Side-chain changes in a nanobody against a DUF3791 domain-containing protein

The target is a DUF3791 domain-containing protein from Bacteroidales.

Target sequence: MMNKIRYINMCITEFGKKFGMEPHIAFNYLKEYKGIDFLNRYYEAEHQLSLNDAINDLISICKRNGGTVE

Starting nanobody, numbered sequentially along the chain: QVQLVESGGGLVQAGDSLTLSCAASGRTSDIYDMGWFRQHPGKEREFVASIDSSDGSTYYADSVKGRFTISRDDVKNMVYLQMNSLKPEDTAVYYCAALVVSSSSGSYRIQDYWGQGTQVTVSS

Predicted starting complex, target first:
């Protein structure tokens, strides 16, 4: 779905900006630690949030699954 | 609300195996994943393993990959941690955890629930 894909790319880019990661590094991190899966599964709720709130959700989900970024 | 009860901890020798169990009860339909964390003396809790409630995908800390296996029984609402080739550095309190993702209507959207912890001690 184009709107979901566009939203996920925006989250990847903003996550990367926040933590000093190139977009492909941010994507690999989010994919490895269930961040991308979370955005796909909960898109309807997440895209209603501010981008900052969505990034905080991603931090929490990834940490819960072995991620180290906080 | 989700309630978690761990069992199966104990004292074992290096190289032994041990199975931890976690029983989940309450409102279990919103659980996003379940998993295990551990806390070494004087340290913060660290991630050990998790299992996705939808597709059963598993995730492991590097320090336990190849030695530990997480699994689940959806009928019993149980999650298990099979710990093989135990080392003294695996000594910790092990906590079962469930992550719940719920609607934003009047509720916290992402919530962690924790069990009481079970001690695992591995002697050399």
């Amino acid at each position: 779905m184009m709107n979901k894909i566009r939203y996920i790319n925006m989250c990847i880019t903003e996550f990367g900006k926040k933590f000093g990661m190139e977009p492909h590094i941010a994507f690999n991190y989010l994919k490895e630690y269930k961040g991308i899966d979370f955005l796909n599964r909960y898109y309807e709720a997440e895209h209603q949030l501010s981008l900052n709130d969505a990034i905080n959700d991603l931090i929490s989900i990834c940490k819960r699954n072995g991620g180290t970024v906080e | 609300q989700v309630q978690l009860v761990e069992s199966g901890g104990g004292l074992v020798q290096a190289g032994d195996s041990l199975t931890l169990s976690c029983a989940a009860s309450g409102r279990t339909s919103d659980i996003y994943d379940m998993g295990w964390f551990r806390q070494h003396p004087g340290k913060e809790r660290e991630f050990v393993a998790s299992i996705d409630s939808s597709d059963g995908s598993t995730y492991y800390a590097d320090s336990v990959k190849g030695r530990f296996t997480i699994s689940r029984d959806d009928v019993k609402n149980m999650v298990y941690l099979q710990m093989n080739s135990l080392k003294p550095e695996d000594t910790a309190v092990y906590y079962c955890a469930a992550l719940v993702v719920s609607s934003s209507s009047g509720s916290y959207r992402i919530q962690d629930y924790w069990g009481q912890g079970t001690q695992v001690t591995v002697s050399s």

All structures and binding changes described here are computed predictions, not measurements.

The Y32R+S50R+D52P mutant should bind the target far less avidly than the running best, here the starting design. In the starting design, Tyr32 of CDR1 lies against target Lys34, Phe38, Arg41, Tyr42 and Ile61 and hydrogen-bonds to Asp37. In CDR2, Ser50 hydrogen-bonds to target Asn65, and Asp52 pairs with target Lys34 and Arg41. The variant has no reliable pose, perhaps because it loses an aromatic anchor and brings positive charge to an already basic patch.

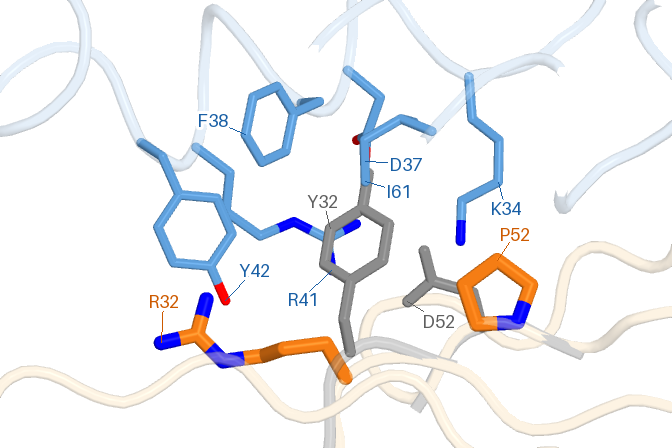
Y32R and D52P overlaid on the earlier pose near target Lys34, Asp37, Phe38 and Arg41, with old side chains gray, new ones orange and target residues blue. Each close-up shows one of several predicted models, with close polar atoms joined by dashes; the description keeps to bonds found in a majority of the models.

With S50F+R109K+I110L, predicted binding comes out weaker than for the running best. Phenylalanine cannot make the hydrogen bond of Ser50. In CDR3, Arg109 forms salt bridges with target Glu46 and Asp57, and Ile110 rests on target Phe38, Asp57 and Ile61. Both CDR3 changes preserve chemical character but alter shape. The complex is too uncertain to show which change is costly.

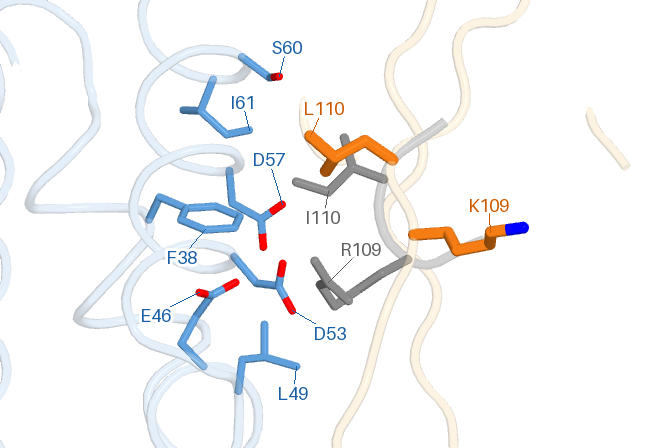
I110L and R109K near target Phe38, Glu46, Asp57 and Ile61.

The D55Y+I110P variant is predicted to show much weaker binding than the running best. Asp55 in CDR2 sits near the like-charged target Asp37, so removing its charge might seem helpful. Proline at 110, however, shortens a hydrophobic side chain and constrains the CDR3 backbone. That could outweigh any relief, although no dependable pose is available to confirm it.

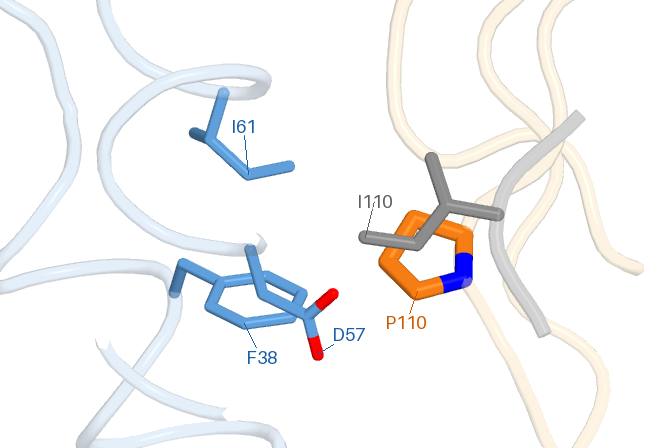
I110P near target Phe38, Asp57 and Ile61.

V101D+R109K+I110A is expected to weaken the complex with the target greatly. Val101 in CDR3 touches target Phe38 and Tyr42, and aspartate would put a charge against these rings. Alanine at 110 removes most of a second side chain covering Phe38. The variant cannot be placed with confidence, and the loss of nonpolar contact is a plausible cause.

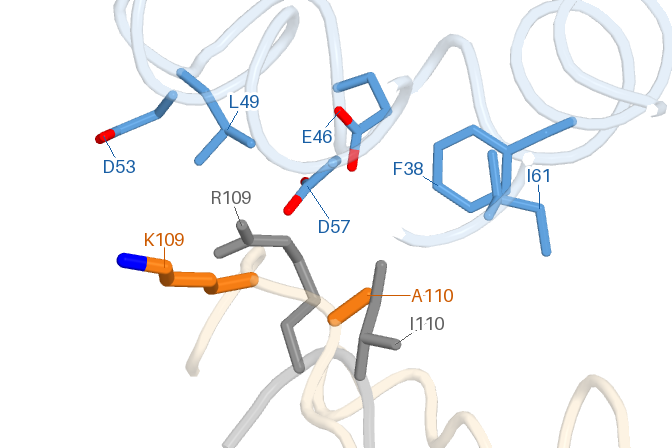
I110A and R109K near target Phe38, Glu46, Asp57 and Ile61.

The D112W mutant should bind far less avidly than the running best. Asp112 in CDR3 forms a salt bridge with target Arg64, which tryptophan cannot replace, and no clear binding mode emerges. Because the change stands alone, it suggests that this design needs an acid in CDR3 facing Arg64, or has no room for so large a ring.

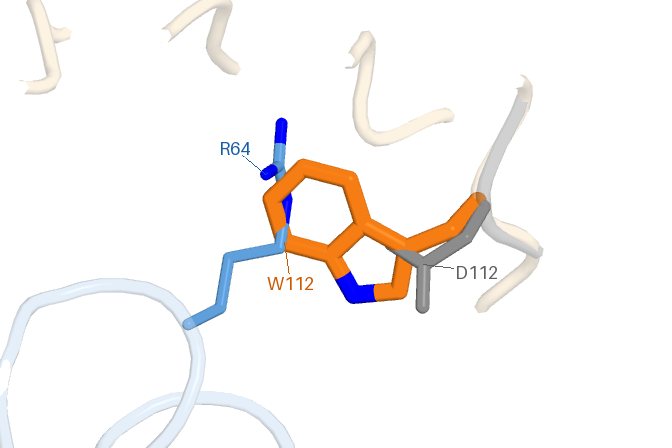
D112W overlaid on the earlier pose beside target Arg64.

With Y32G+L99Y, binding is predicted to be weaker than for the running best. Glycine removes the ring and hydroxyl behind the broad contact of Tyr32, while tyrosine adds bulk where Leu99 of CDR3 meets target Arg64. Either could explain the decline, and the pose is unresolved. The starting design remains the running best.

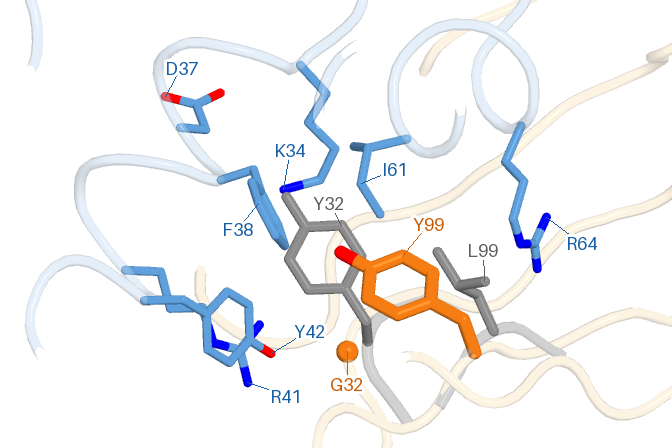
Y32G and L99Y near target Lys34, Phe38, Tyr42, Ile61 and Arg64.

The L99I variant is predicted to show stronger binding than the running best. Isoleucine lies against target Arg64 just as leucine does, and binder Asp112 now packs against that arginine too. Binder Asp33 loses its salt bridge to Arg64, and binder Asp52 its packing on target Lys34. The earlier branching of isoleucine may seat the loop better, but the contacts do not clearly explain the gain. L99I is carried forward.

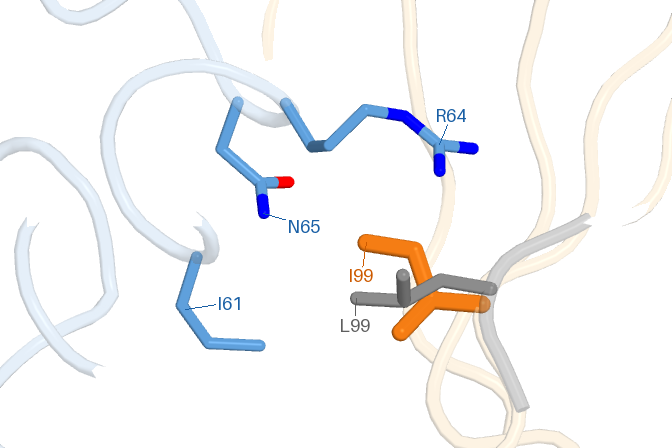
L99I near target Ile61, Arg64 and Asn65.

S54D+R109K+D112Y is expected to weaken the complex substantially. In the running best, Ser54 of CDR2 only grazes target Arg41, and Arg109 no longer holds a steady contact. Asp112 both packs and pairs with target Arg64, so tyrosine here removes the acid that CDR3 offers that residue. This is the likeliest cause, by analogy with D112W, though the variant gives no trustworthy pose.

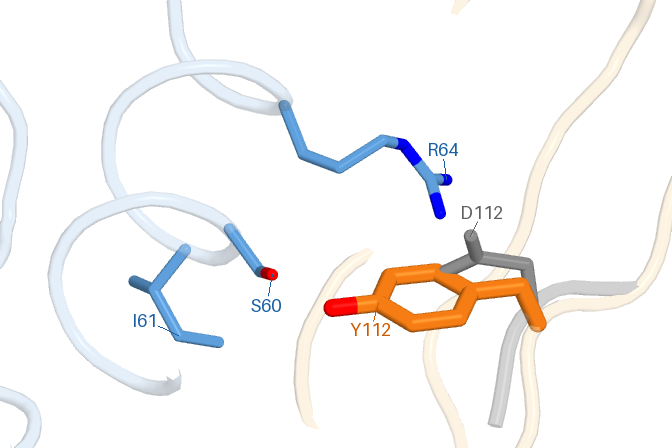
D112Y overlaid on the earlier pose near target Ser60, Ile61 and Arg64.

The S54L+Y59Q mutant should bind more avidly than the running best. Leu54 packs against target Arg41, which serine scarcely reaches, and the neighboring binder Asp55 gains a salt bridge to the same residue. Also in CDR2, Gln59 exchanges the packing of tyrosine on target Lys34 for light contact with target Glu32, Lys34 and Asn65. Closer engagement of Arg41 may account for the gain, but neither change is tested alone. Both are kept.

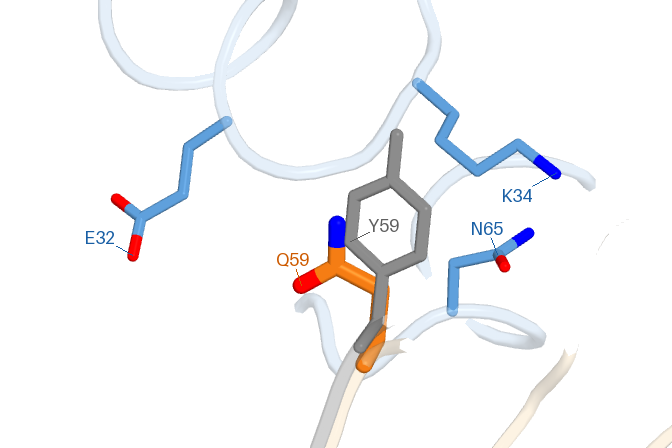
Y59Q near target Glu32, Lys34 and Asn65.

With M34I+D55Y+I110R, modelled binding comes out far weaker than for the running best. Met34 in CDR1 has no lasting contact with the target. Tyrosine at 55 gives up the new salt bridge to target Arg41, and arginine at 110 brings charge to the hydrophobic surface of target Phe38 and Ile61. Both could be costly, but the placement of the variant is too doubtful to tell.

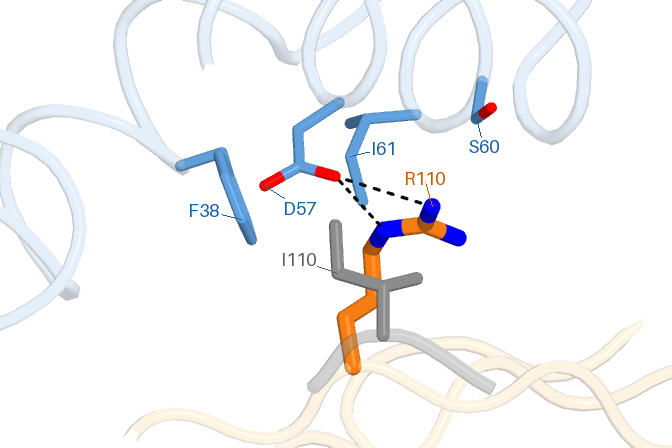
I110R near target Phe38, Asp57, Ser60 and Ile61.

The L54D+I99D+D112Y variant is predicted to show stronger binding than the running best. Asp99 gives up the contact of isoleucine with target Ile61, but keeps the packing on target Arg64 and adds a salt bridge to it. Tyr112 loses its predecessor's salt bridge and lies against target Ser60 and Arg64, while the backbone of binder Tyr113 gains a hydrogen bond to Arg64. Asp54 only brushes target Arg41, and the Asp55 salt bridge disappears. The contrast with the earlier D112Y variant suggests that a ring suits position 112 once position 99 supplies the acid. All three changes are carried forward.

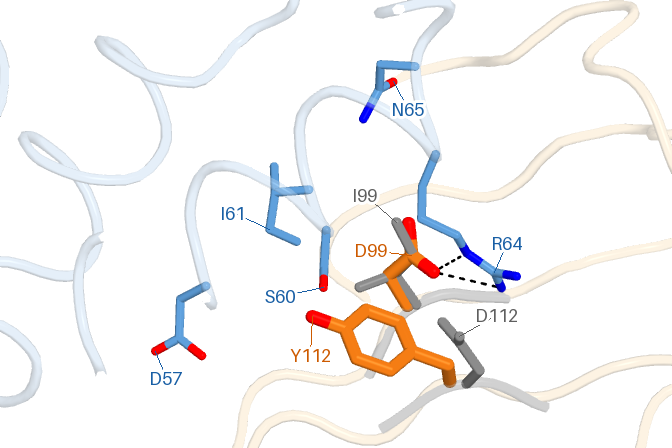
I99D and D112Y near target Ser60, Ile61 and Arg64.

D54R+I110R+Y112D is expected to weaken the complex markedly. Arg54 pairs with target Asp37 but lies against the like-charged target Arg41. Arg110 keeps the packing of isoleucine and adds a salt bridge to target Asp57 and a hydrogen bond to Ser60, yet approaches target Arg64. Asp112 pairs with Arg64 but loses the packing on Ser60. The Tyr113 backbone bond and the salt bridge from binder Asp33 to target Lys34 also vanish. The new ion pairs apparently fail to offset these losses and repulsions.

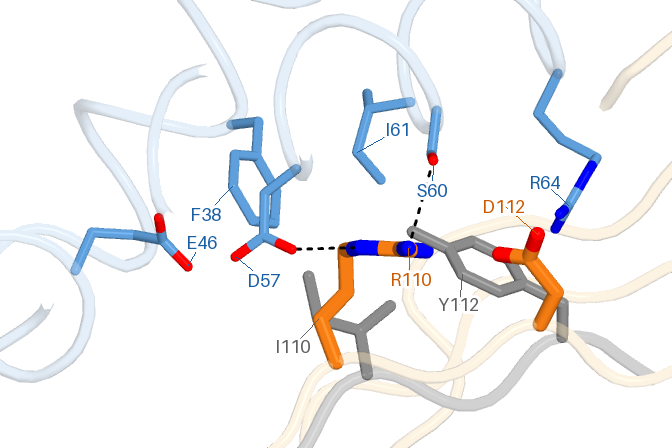
I110R and Y112D near target Phe38, Asp57, Ser60, Ile61 and Arg64.

The D55Y+I110R+Y112D mutant should bind far less avidly than the running best. Asp55 has no stable contact at this stage, so suspicion falls on the CDR3 pair shared with the preceding variant. Those changes replace two uncharged packing residues with charged ones, though no convincing pose shows the consequences here.

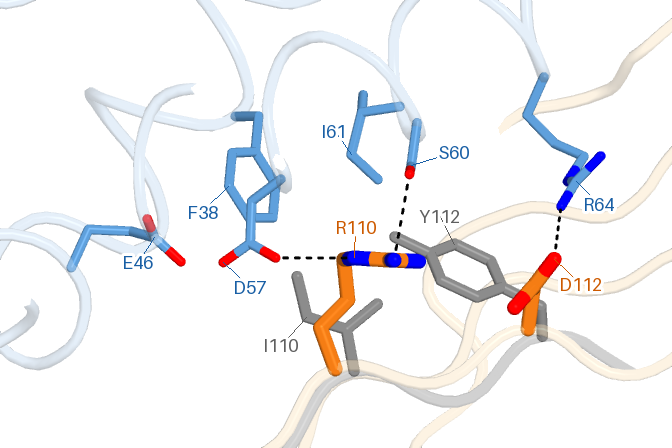
I110R and Y112D beside target Phe38, Asp57, Ser60, Ile61 and Arg64.

With D99N+I110R+Y112D, predicted binding comes out much weaker than for the running best. Asn99 touches target Ile61 and Arg64 but cannot form a salt bridge, and Asp112 makes only glancing contact with target Ser60 and Arg64. Arg110 again bonds to target Asp57 and Ser60, but leaves Phe38. The Tyr113 backbone bond is lost, and binder Tyr32 and Asp33 release target Lys34, which binder Ser57 now hydrogen-bonds. A looser hold on Arg64 and Phe38 probably contributes to the decline.

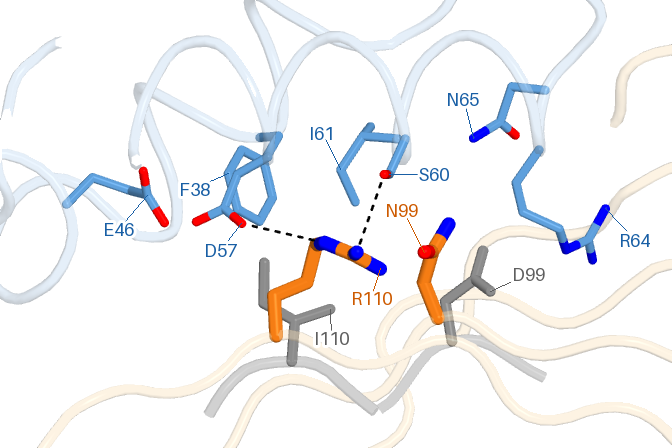
I110R and D99N near target Phe38, Asp57, Ser60, Ile61 and Arg64.

The Y32N+A97E+D99E variant is predicted to show far weaker binding than the running best. Besides its packing and its bond to target Asp37, Tyr32 here hydrogen-bonds to the backbone of target Lys34 and Phe38, and asparagine is probably too short to do all this. Ala97 in CDR3 just reaches target Arg64, so glutamates at 97 and 99 could crowd the site where Asp99 pairs. With no credible pose, these effects cannot be separated.

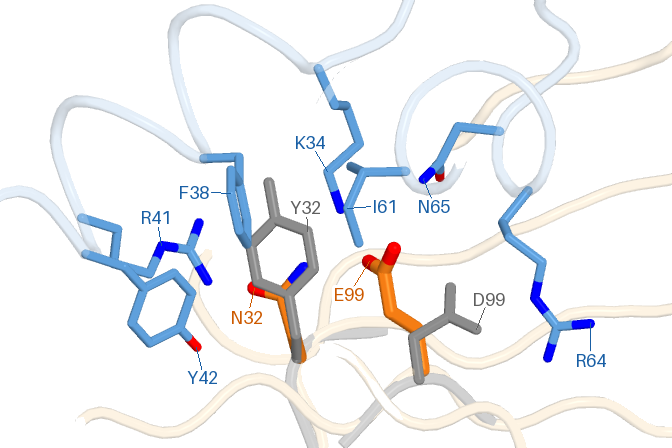
Y32N and D99E overlaid on the earlier pose near target Lys34, Phe38, Tyr42, Ile61 and Arg64.

D52Y is expected to weaken the complex severely. Asp52 packs on target Lys34 and pairs with both Lys34 and Arg41, although it is close to the acidic target Asp37. Tyrosine removes the charge and adds a rigid ring, leaving the pose undetermined. The change alone is responsible, but this result does not distinguish lost charge from excess bulk.

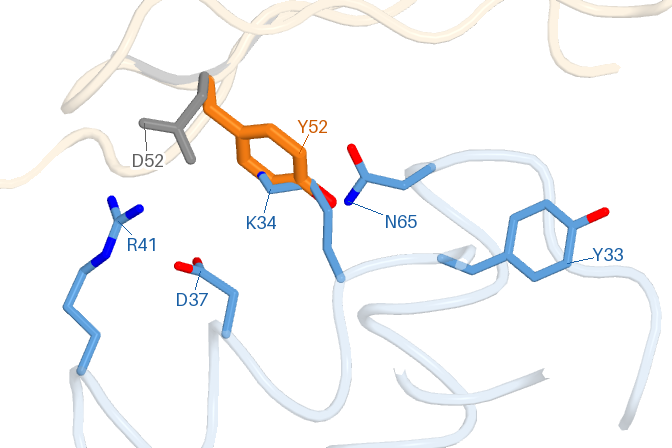
D52Y overlaid on the earlier pose near target Lys34, Asp37 and Arg41.

The D52M+S107D+R109K mutant should bind more avidly than the running best. Met52 retains the packing on target Lys34, while shedding both salt bridges and the repulsion from target Asp37. Binder Asp54 now pairs with target Arg41, itself coming near Asp37, and binder Ser57 hydrogen-bonds to Lys34 as binder Tyr32 loses its packing and Asp33 its salt bridge there. The CDR3 positions 107 and 109 have no steady contact before or after, and their share of the gain is unknown. Charge at 52 thus appears dispensable, which points to shape as the problem with tyrosine. All three changes are retained.

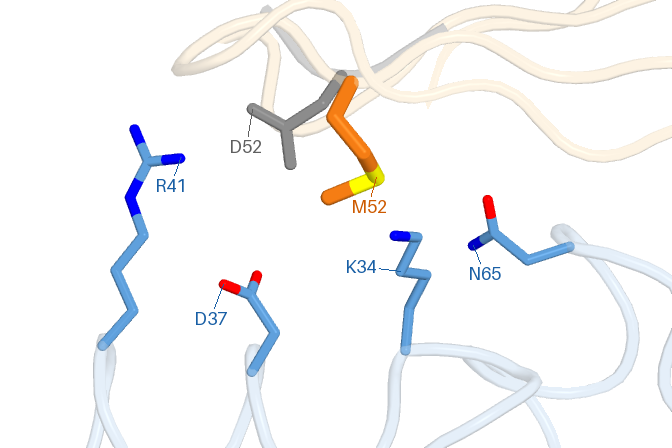
D52M near target Lys34, Asp37, Arg41 and Asn65.

With Q59Y, predicted binding comes out far weaker than for the running best. Gln59 by now hydrogen-bonds to the backbone of target Glu32, and restoring the original tyrosine leaves no well-defined pose. Since tyrosine is accommodated in the starting design, the preference for glutamine probably depends on the altered CDR2 around it.

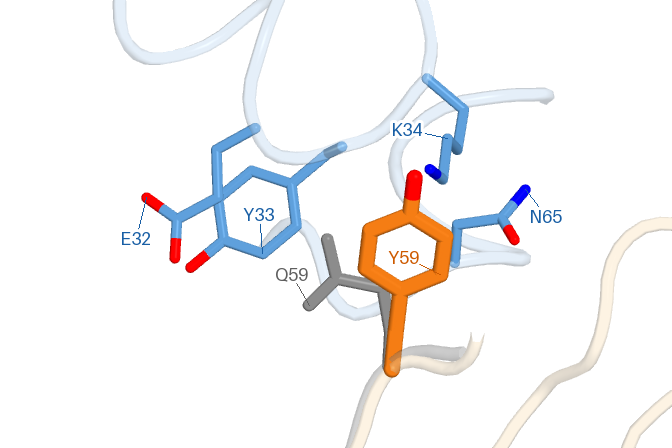
Q59Y overlaid on the earlier pose near target Glu32, Tyr33, Lys34 and Asn65.

The best design overall carries D52M+S54D+Y59Q+L99D+S107D+R109K+D112Y relative to the start. It has a confidently modelled interface and is predicted to bind far more strongly than the starting design.

Final sequence: QVQLVESGGGLVQAGDSLTLSCAASGRTSDIYDMGWFRQHPGKEREFVASIMSDDGSTQYADSVKGRFTISRDDVKNMVYLQMNSLKPEDTAVYYCAADVVSSSSGDYKIQYYWGQGTQVTVSS

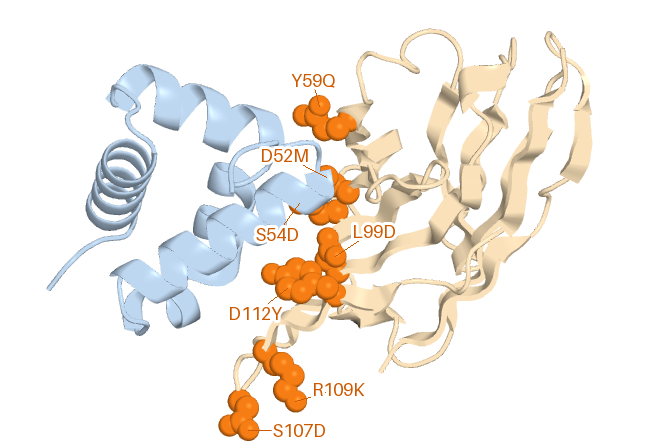
The final complex, with the target pale blue, the binder pale orange and side chains that differ from the start as orange spheres.

The predictions favor a binder that covers the target's hydrophobic helical surface and surrounds Arg64. Binder Tyr32 supplies a ring and hydrogen bonds across target Phe38, Arg41, Tyr42 and Ile61, and Ile110 supplies a branched hydrophobic side chain against Phe38. Every variant altering either fares worse, though always with other changes present. Binder Val101, Ser103 and Tyr108 add contact with target Tyr42. Target Arg64 appears to want an acid in CDR3, with the best design using Asp99 alongside an aromatic Tyr112. The framework residues Phe37, Phe47 and Trp114 and backbone hydrogen bonds from binder Ala98 and Tyr113 complete that site.

In CDR2, the favored arrangement is a flexible methionine at 52 against target Lys34, an acid at 54 for target Arg41, and a glutamine at 59 reaching the backbone of target Glu32. Binder Asp33 and Ser50 provide hydrogen bonds to target Asn65. The predictions argue against tyrosine at 52, restoring tyrosine at 59 in the final design, and leaving Arg64 without an acidic partner in CDR3. They also discourage trading packing at 110 and 112 for charge, even where new salt bridges form.